Biochemist: A tyrosine on one of the target's helices stands out, with the binder's second and third helices gathered around it. The target is a phage head-tail connector protein from Bacillaceae, and the binder is a 76-residue minibinder.

The target sequence is MMSMSLEELKLRLKMAKDDTSQDEYLTLTLEDVLDYIKVDCNQEFEEGLPSAVKMAAAKIIRSLQENSNVASQSLGDMSKSFFEGATMKEAKNLYRPFVKPKGRFL

The starting binder is SEKEKIEQYKKLLKDFLKILRKRAKTKRMKKALKLYEKTEKAADAGKVSAAELALAIKFLAFSIAWREKRRKKRKQ

Structure prediction before any mutation:
């Protein structure tokens, strides 16, 4: 349950507290982004999310909000462009110190 | 006009939306799809701008992309 609240996210996005127009979208997206970061870091952050992880999540979501260019006809191309793009690289740089080695042994 | 912009976006992305509806297989993805459909109806009624509809399409596409990427990362 170590998560970032919708209210905290909206503060980091500099959205007015009473601007609820995106609340349902932000709730779903935040869950997906945090779940992705936890898998990429190979940990659950049971003691709480580091500030750097919260910053990375907010950076990702802000990029989705601010880029209104929806011209792609391919989910694969859109996904590749974003996941290999500058925003994801910057976000990964923020949370990279929290990436743990996999506990897998041969 | 705003209504014309909305119809232009829906026409441009018709095949993309068809793919998204087909790929939204999980309960979480279907929740995102229902939210998109609600937004589309509001846009048709003039209560949502073309820019807001475009953002909703992007959120839907990424709701699928995040979960697919997460699943692949788990298997690595």
């Amino acid at each position: 349950m170590m998560s970032m609240s919708l209210e905290e996210l909206k503060l980091r996005l500099k959205m007015a507290k009473d601007d609820t127009s995106q609340d349902e979208y932000l709730t779903l997206t935040l869950e997906d982004v945090l779940d992705y970061i936890k898998v990429d870091c190979n940990q659950e952050f049971e003691e709480g999310l580091p500030s750097a992880v919260k910053m990375a999540a907010a950076k990702i979501i802000r990029s989705l909000q601010e880029n209104s260019n929806v011209a792609s006809q391919s989910l694969g191309d859109m996904s590749k462009s974003f996941f290999e793009g500058a925003t994801m690289k910057e976000a990964k740089n923020l949370y990279r110190p929290f990436v743990k080695p996999k506990g897998r042994f041969l | 006009s705003e209504k014309e912009k909305i119809e232009q976006y829906k026409k441009l992305l018709k095949d993309f939306l068809k793919i998204l509806r087909k790929r939204a297989k999980t309960k979480r993805m279907k929740k995102a799809l229902k939210l998109y459909e609600k937004t589309e109806k509001a846009a048709d009624a003039g209560k949502v701008s073309a820019a807001e509809l475009a953002l909703a399409i992007k959120f839907l596409a990424f709701s699928i992309a995040w979960r697919e990427k997460r699943r692949k990362k788990r298997k690595q």

What kind of evidence do we have?

Structural biologist: Every structure and outcome here is computed from a predicted interface, and none is measured. That tyrosine is the target's Y25. Each variant carries one mutation in the binder and is compared with the reference, the best design so far.

Biochemist: Is the R70K variant predicted to be a stronger binder than the starting design, or a weaker one?

Structural biologist: A stronger one. On the binder's third helix, R70 lies against the target's D35 and V39. Lysine keeps both contacts and adds a salt bridge to D35. The shorter side chain may simply fit better here. R70K becomes the reference.

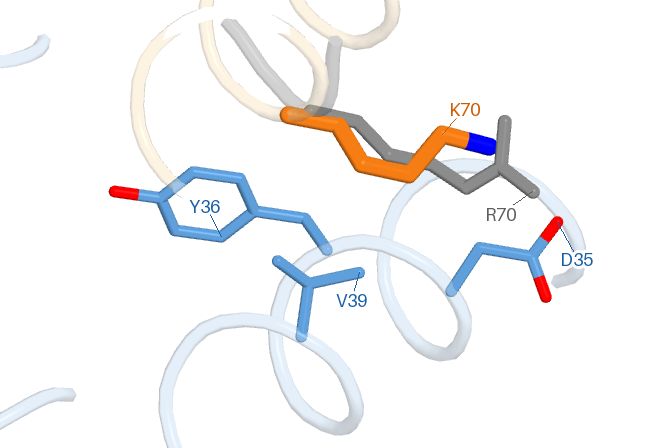
R70K near the target's D35, Y36 and V39, with the old side chain gray, the new one orange and target residues blue. In every panel, a dashed line is a polar contact in that particular model; some don't hold up in repeat predictions, and the text doesn't count them.

Biochemist: Does A65G help, hurt or make no difference?

Structural biologist: It hurts predicted binding badly. A65, in the third helix, only grazes the target's L75, S79 and F83. With glycine, the L75 contact goes, the pose shifts, and the binder's K58, F62 and W66 each lose a contact. Glycine tends to loosen helices, which may explain why removing a methyl group reaches so far.

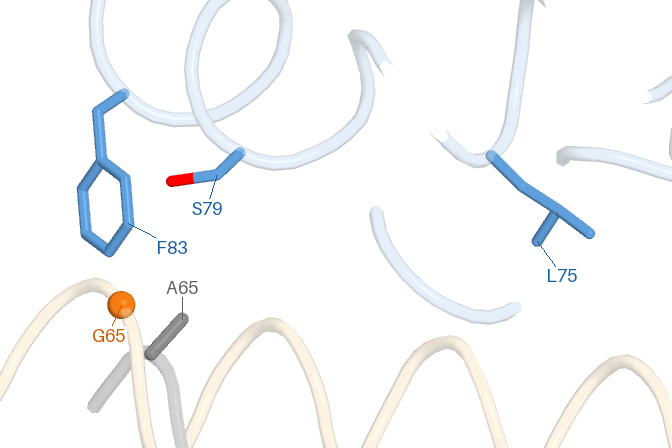
A65G with the target's L75, S79 and F83.

Biochemist: Is Q76T an improvement or a regression?

Structural biologist: A predicted regression. The binder's terminal residue hydrogen-bonds through its backbone to the target's K102. Threonine keeps that bond and adds another to the same lysine, so the contacts don't explain the decline.

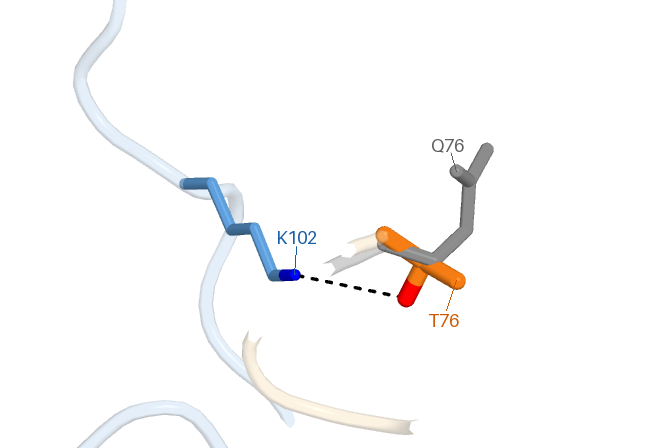
Q76T beside the target's K102.

Biochemist: Suppose I claim that W66Y and the reference bind about equally. True or false?

Structural biologist: False; it is predicted to bind far worse. W66, on the third helix, spreads across the target's D32, V33, Y36, I60, F82 and F83. Tyrosine no longer reaches D32 or I60. This largely hydrophobic patch seems to need the broader indole ring.

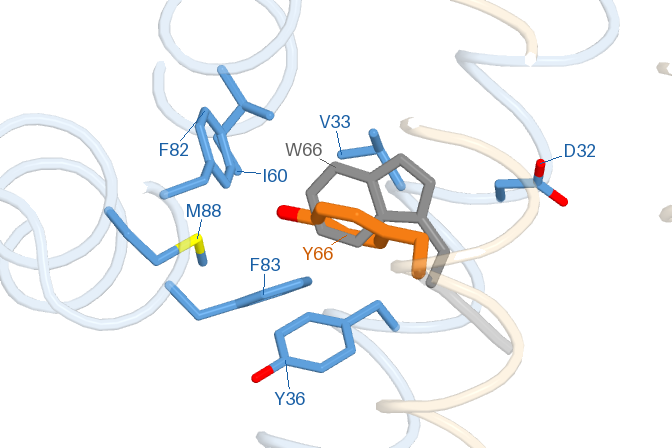
W66Y among the target's D32, V33, Y36, I60, F82 and F83.

Biochemist: Which describes L13M, a stronger binder or a weaker one?

Structural biologist: Weaker, in the prediction. L13 in the first helix just brushes the target's S72, and methionine brushes L75 instead. Elsewhere, some packing is gained, while the binder's F16 leaves the target's Q73 and the binder's I64 leaves L75. With so little direct contact, the effect may be indirect.

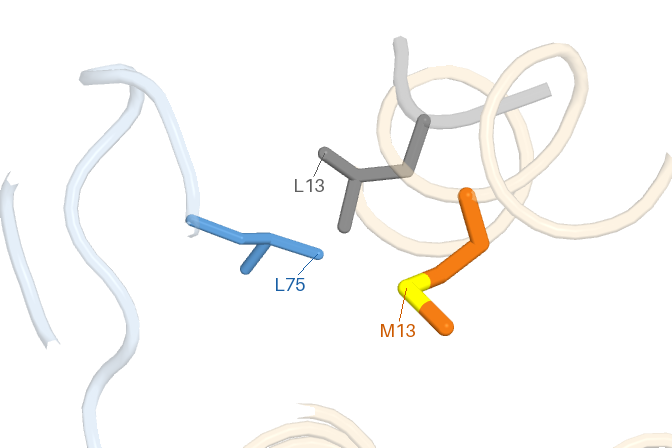
L13M near the target's L75, with the old binder laid onto the new pose.

Biochemist: How would you rate K69H?

Structural biologist: It hurts, with a large predicted loss. K69 on the third helix rests against the target's Y36 and F83, and so does histidine. A long, flexible, charged chain may suit those aromatic faces better than a short, mostly neutral ring, but the contacts alone don't settle it.

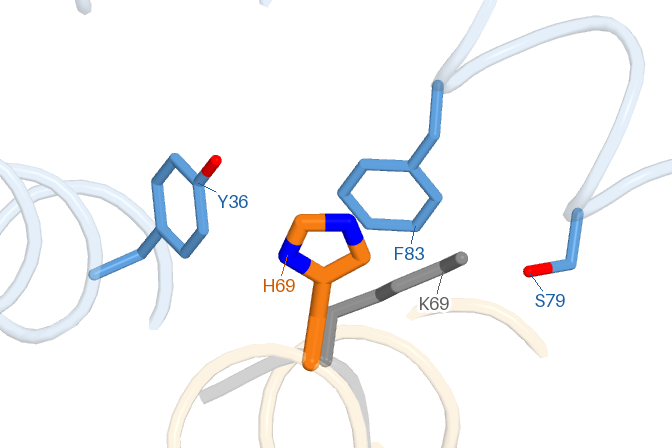
K69H with the target's Y36, S79 and F83.

Biochemist: Is K70Y a step forward or back?

Structural biologist: Neither; predicted binding is on par. Tyrosine still packs against the target's D35 and V39 but gives up the salt bridge, while the binder's S63 and R67 pick up contacts with the target's D32. So that bridge is dispensable, or its loss is offset. We keep lysine.

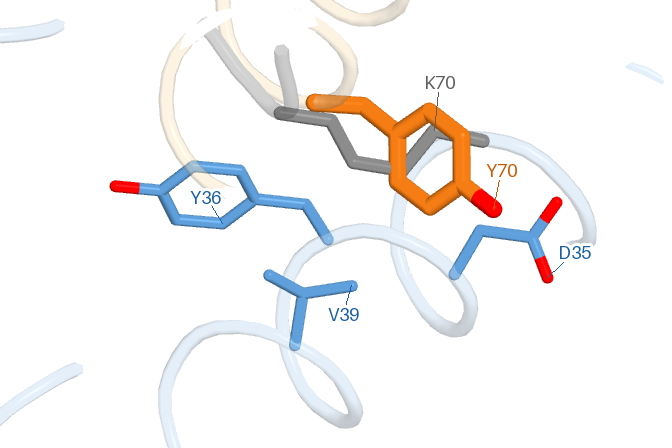
K70Y beside the target's D35, Y36 and V39.

Biochemist: True or false: A54W binds about as well as the reference.

Structural biologist: False; it is modelled to bind worse. A54, early in the third helix, hardly meets the target's V70, whereas tryptophan packs against it. But the binder's F16 loses the target's Q73, and the binder's tail loses its hydrogen bond to K102. Accommodating the bulk may cost more than it earns.

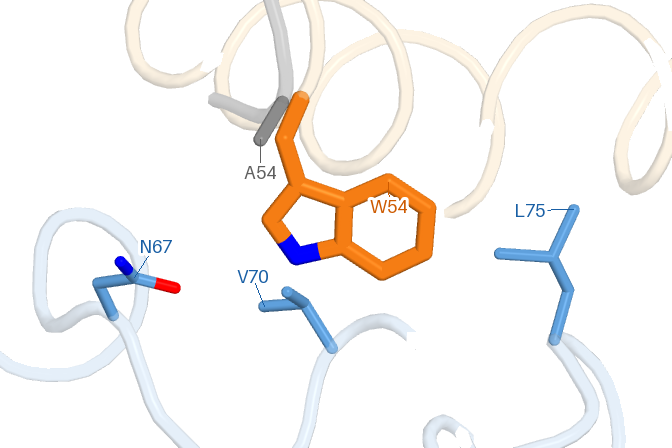
A54W with the target's N67, V70 and L75.

Biochemist: Should we expect stronger or weaker binding from R74Y?

Structural biologist: Much weaker. R74, near the end of the third helix, packs against the target's V39, which tyrosine scarcely reaches. The tail's hydrogen bond to the target's K102 also disappears. A rigid ring may be unable to follow arginine's path along the surface.

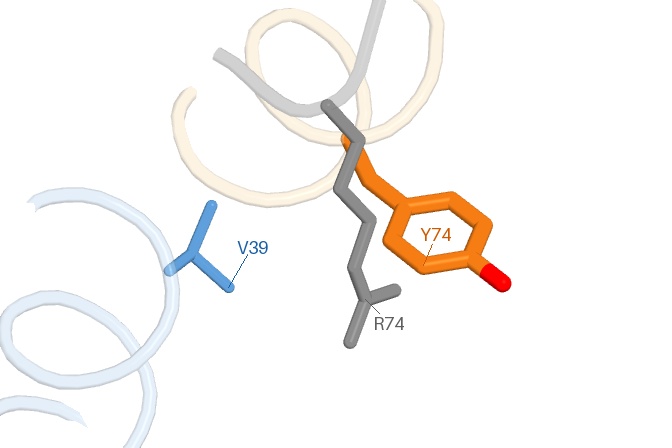
R74Y next to the target's V39.

Biochemist: Is K58I helpful, harmful or neutral?

Structural biologist: Very harmful to predicted binding. K58, on the third helix, packs against the target's L64 and hydrogen-bonds to its backbone. Isoleucine touches more residues, namely L64, S68, V70 and M78, but cannot make that bond. The site seems to prefer a long chain with a positive tip to a branched hydrophobic one.

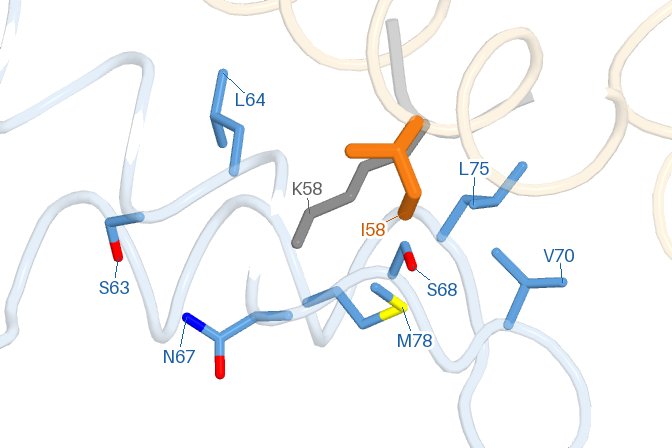
K58I among the target's L64, N67, S68, V70 and M78.

Biochemist: Does Q76E improve on the reference or fall behind?

Structural biologist: Neither; it is predicted to perform on par. Glutamate keeps the backbone hydrogen bond to the target's K102 and forms no salt bridge. It is nearly glutamine's shape, so shape may matter more than charge here, which would also fit the threonine result. Q76 stays.

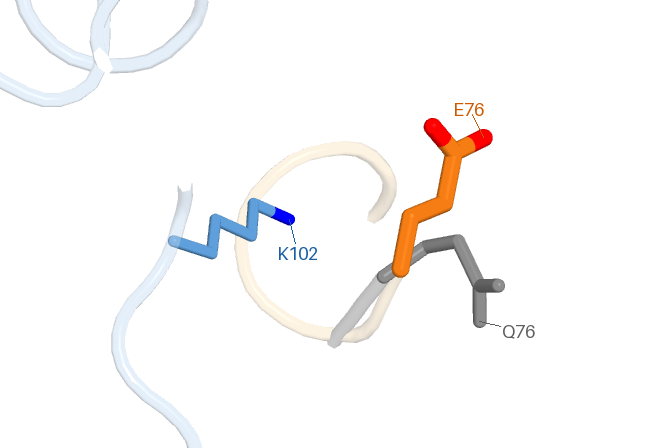
Q76E beside the target's K102.

Biochemist: Is it true that L55V and the reference bind about equally?

Structural biologist: No, the variant is predicted to bind worse. L55 on the third helix lightly touches the target's Q22, L64 and Q65, and valine retains only Q65. The shorter reach may be responsible, or valine's poorer fit to a helix.

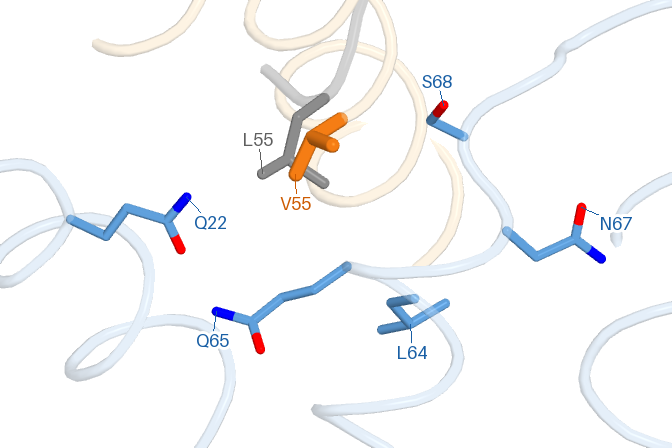
L55V with the target's Q22, L64 and Q65.

Biochemist: Does S63R make a stronger binder or a weaker one?

Structural biologist: A stronger one, by prediction. The binder's S63, midway along the third helix, hardly reaches the target's D32. Arginine packs against that aspartate and forms a salt bridge with it. Other contacts rearrange too: the binder's Y9, L12 and Y36 gain packing on the target's A71, V70 and Y25, respectively. Extra reach toward an acidic patch plausibly helps. S63R joins R70K in the reference.

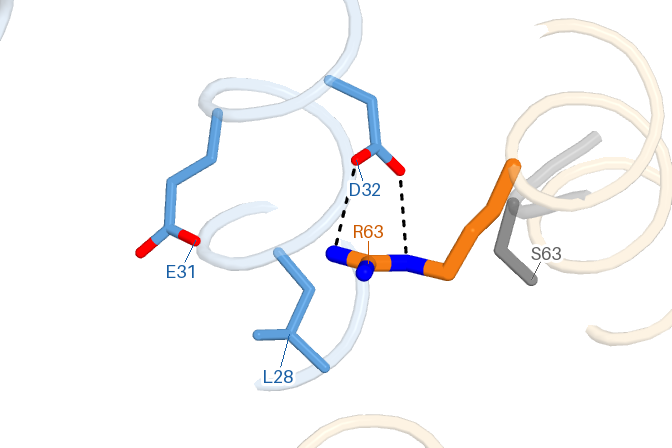
S63R near the target's L28, E31 and D32.

Biochemist: What is your rating of K58R?

Structural biologist: Neutral for predicted binding. In the current reference, K58 lies against the target's N67, V70 and F82. Arginine packs against the target's L64, V70 and M78, and hydrogen-bonds to its S68 and the backbone of its S63 and L64. Both long, basic residues seem to suit this spot, unlike isoleucine. Lysine stays.

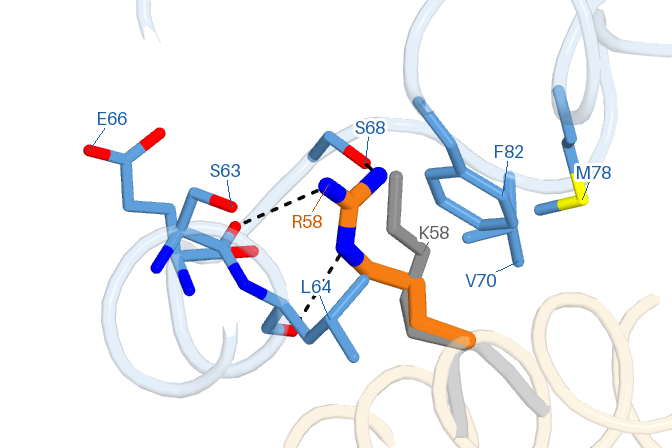
K58R among the target's S63, L64, S68, V70, M78 and F82.

Biochemist: Is R63M an advance or a setback?

Structural biologist: Neither; the prediction is about level. Methionine keeps the packing on the target's D32 and loses the salt bridge, but the binder's R67 now forms one with D32. Length may matter more than charge at this position, or the neighboring arginine may compensate. R63 stays.

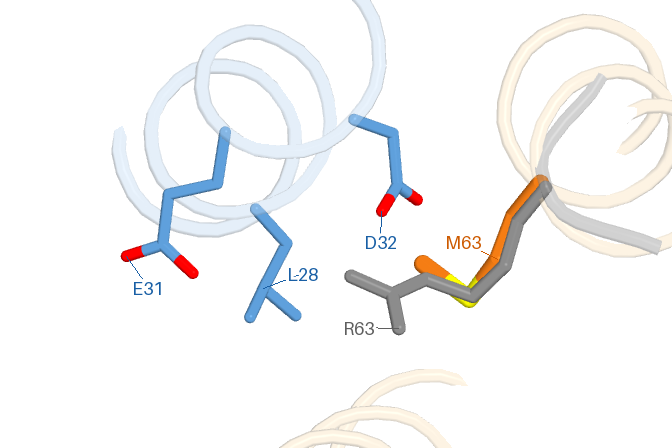
R63M near the target's L28, E31 and D32.

Biochemist: My claim for Y9F is that it binds about like the reference. True or false?

Structural biologist: False; predicted binding is far worse. Y9 in the first helix packs against the target's V70 and A71 and hydrogen-bonds to N69 in the same loop. Phenylalanine keeps the packing but loses the bond, and contacts shift elsewhere. The hydroxyl probably helps hold this helix against the loop.

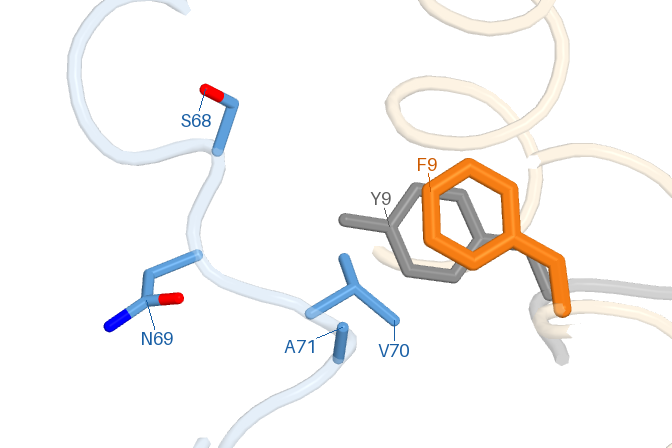
Y9F beside the target's N69, V70 and A71.

Biochemist: Stronger or weaker for F59H?

Structural biologist: Predicted to be much weaker. F59 on the third helix nestles among the target's Y25, L26, T29 and L64. Histidine gains a hydrogen bond to D32 but loses both leucines. A polar ring appears to be a poor trade in this hydrophobic pocket.

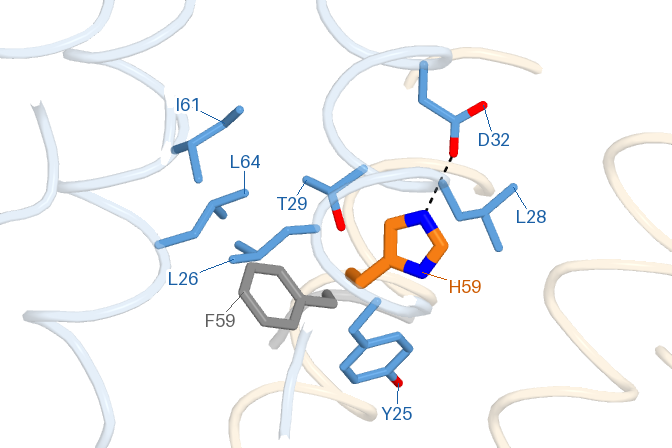
F59H among the target's Y25, L26, T29, D32 and L64.

Biochemist: Does K73R help, hurt or leave things level?

Structural biologist: It leaves predicted binding level. K73, late in the third helix, sits close to the target's K102, another positive charge. Arginine preserves that pairing, so any repulsion presumably remains. The reference is unchanged.

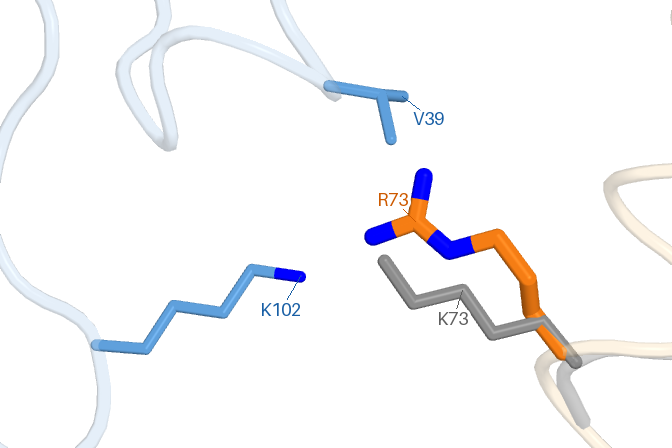
K73R with the target's V39 and K102.

Biochemist: Which design comes out best overall?

Structural biologist: The one carrying R70K and S63R. It is predicted to bind far better than the starting design, and its modelled interface is confident.

Its sequence is SEKEKIEQYKKLLKDFLKILRKRAKTKRMKKALKLYEKTEKAADAGKVSAAELALAIKFLAFRIAWREKKRKKRKQ

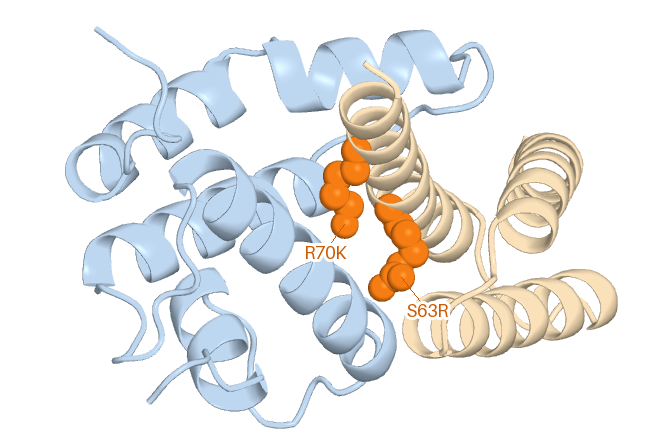
The final complex, with the target pale blue, the binder pale orange and the side chains that differ from the start as orange spheres.

Biochemist: So what does this target want from a binder?

Structural biologist: The predictions favor large aromatics along the binder's third helix: F59 against the target's Y25, L26 and L64, and W66, which ends up against the target's D35, Y36, V39 and F83. Between them, F62 covers the target's I60, L64, F82 and F83, though no variant tests it. On the first helix, they favor tyrosine at position 9, with its hydroxyl reaching the target's N69.

Around that core, they favor long side chains: lysine or arginine at binder position 58, arginine or methionine at 63 facing the target's D32, lysine or tyrosine at 70 facing its D35, and retaining K69 and R74.

They disfavor glycine at binder position 65, bulk at 54, methionine at 13, beta-branched residues at 55, 58 and 76, and smaller or more polar rings in the core. An added contact or hydrogen bond is no guarantee of better predicted binding, especially when existing packing is lost.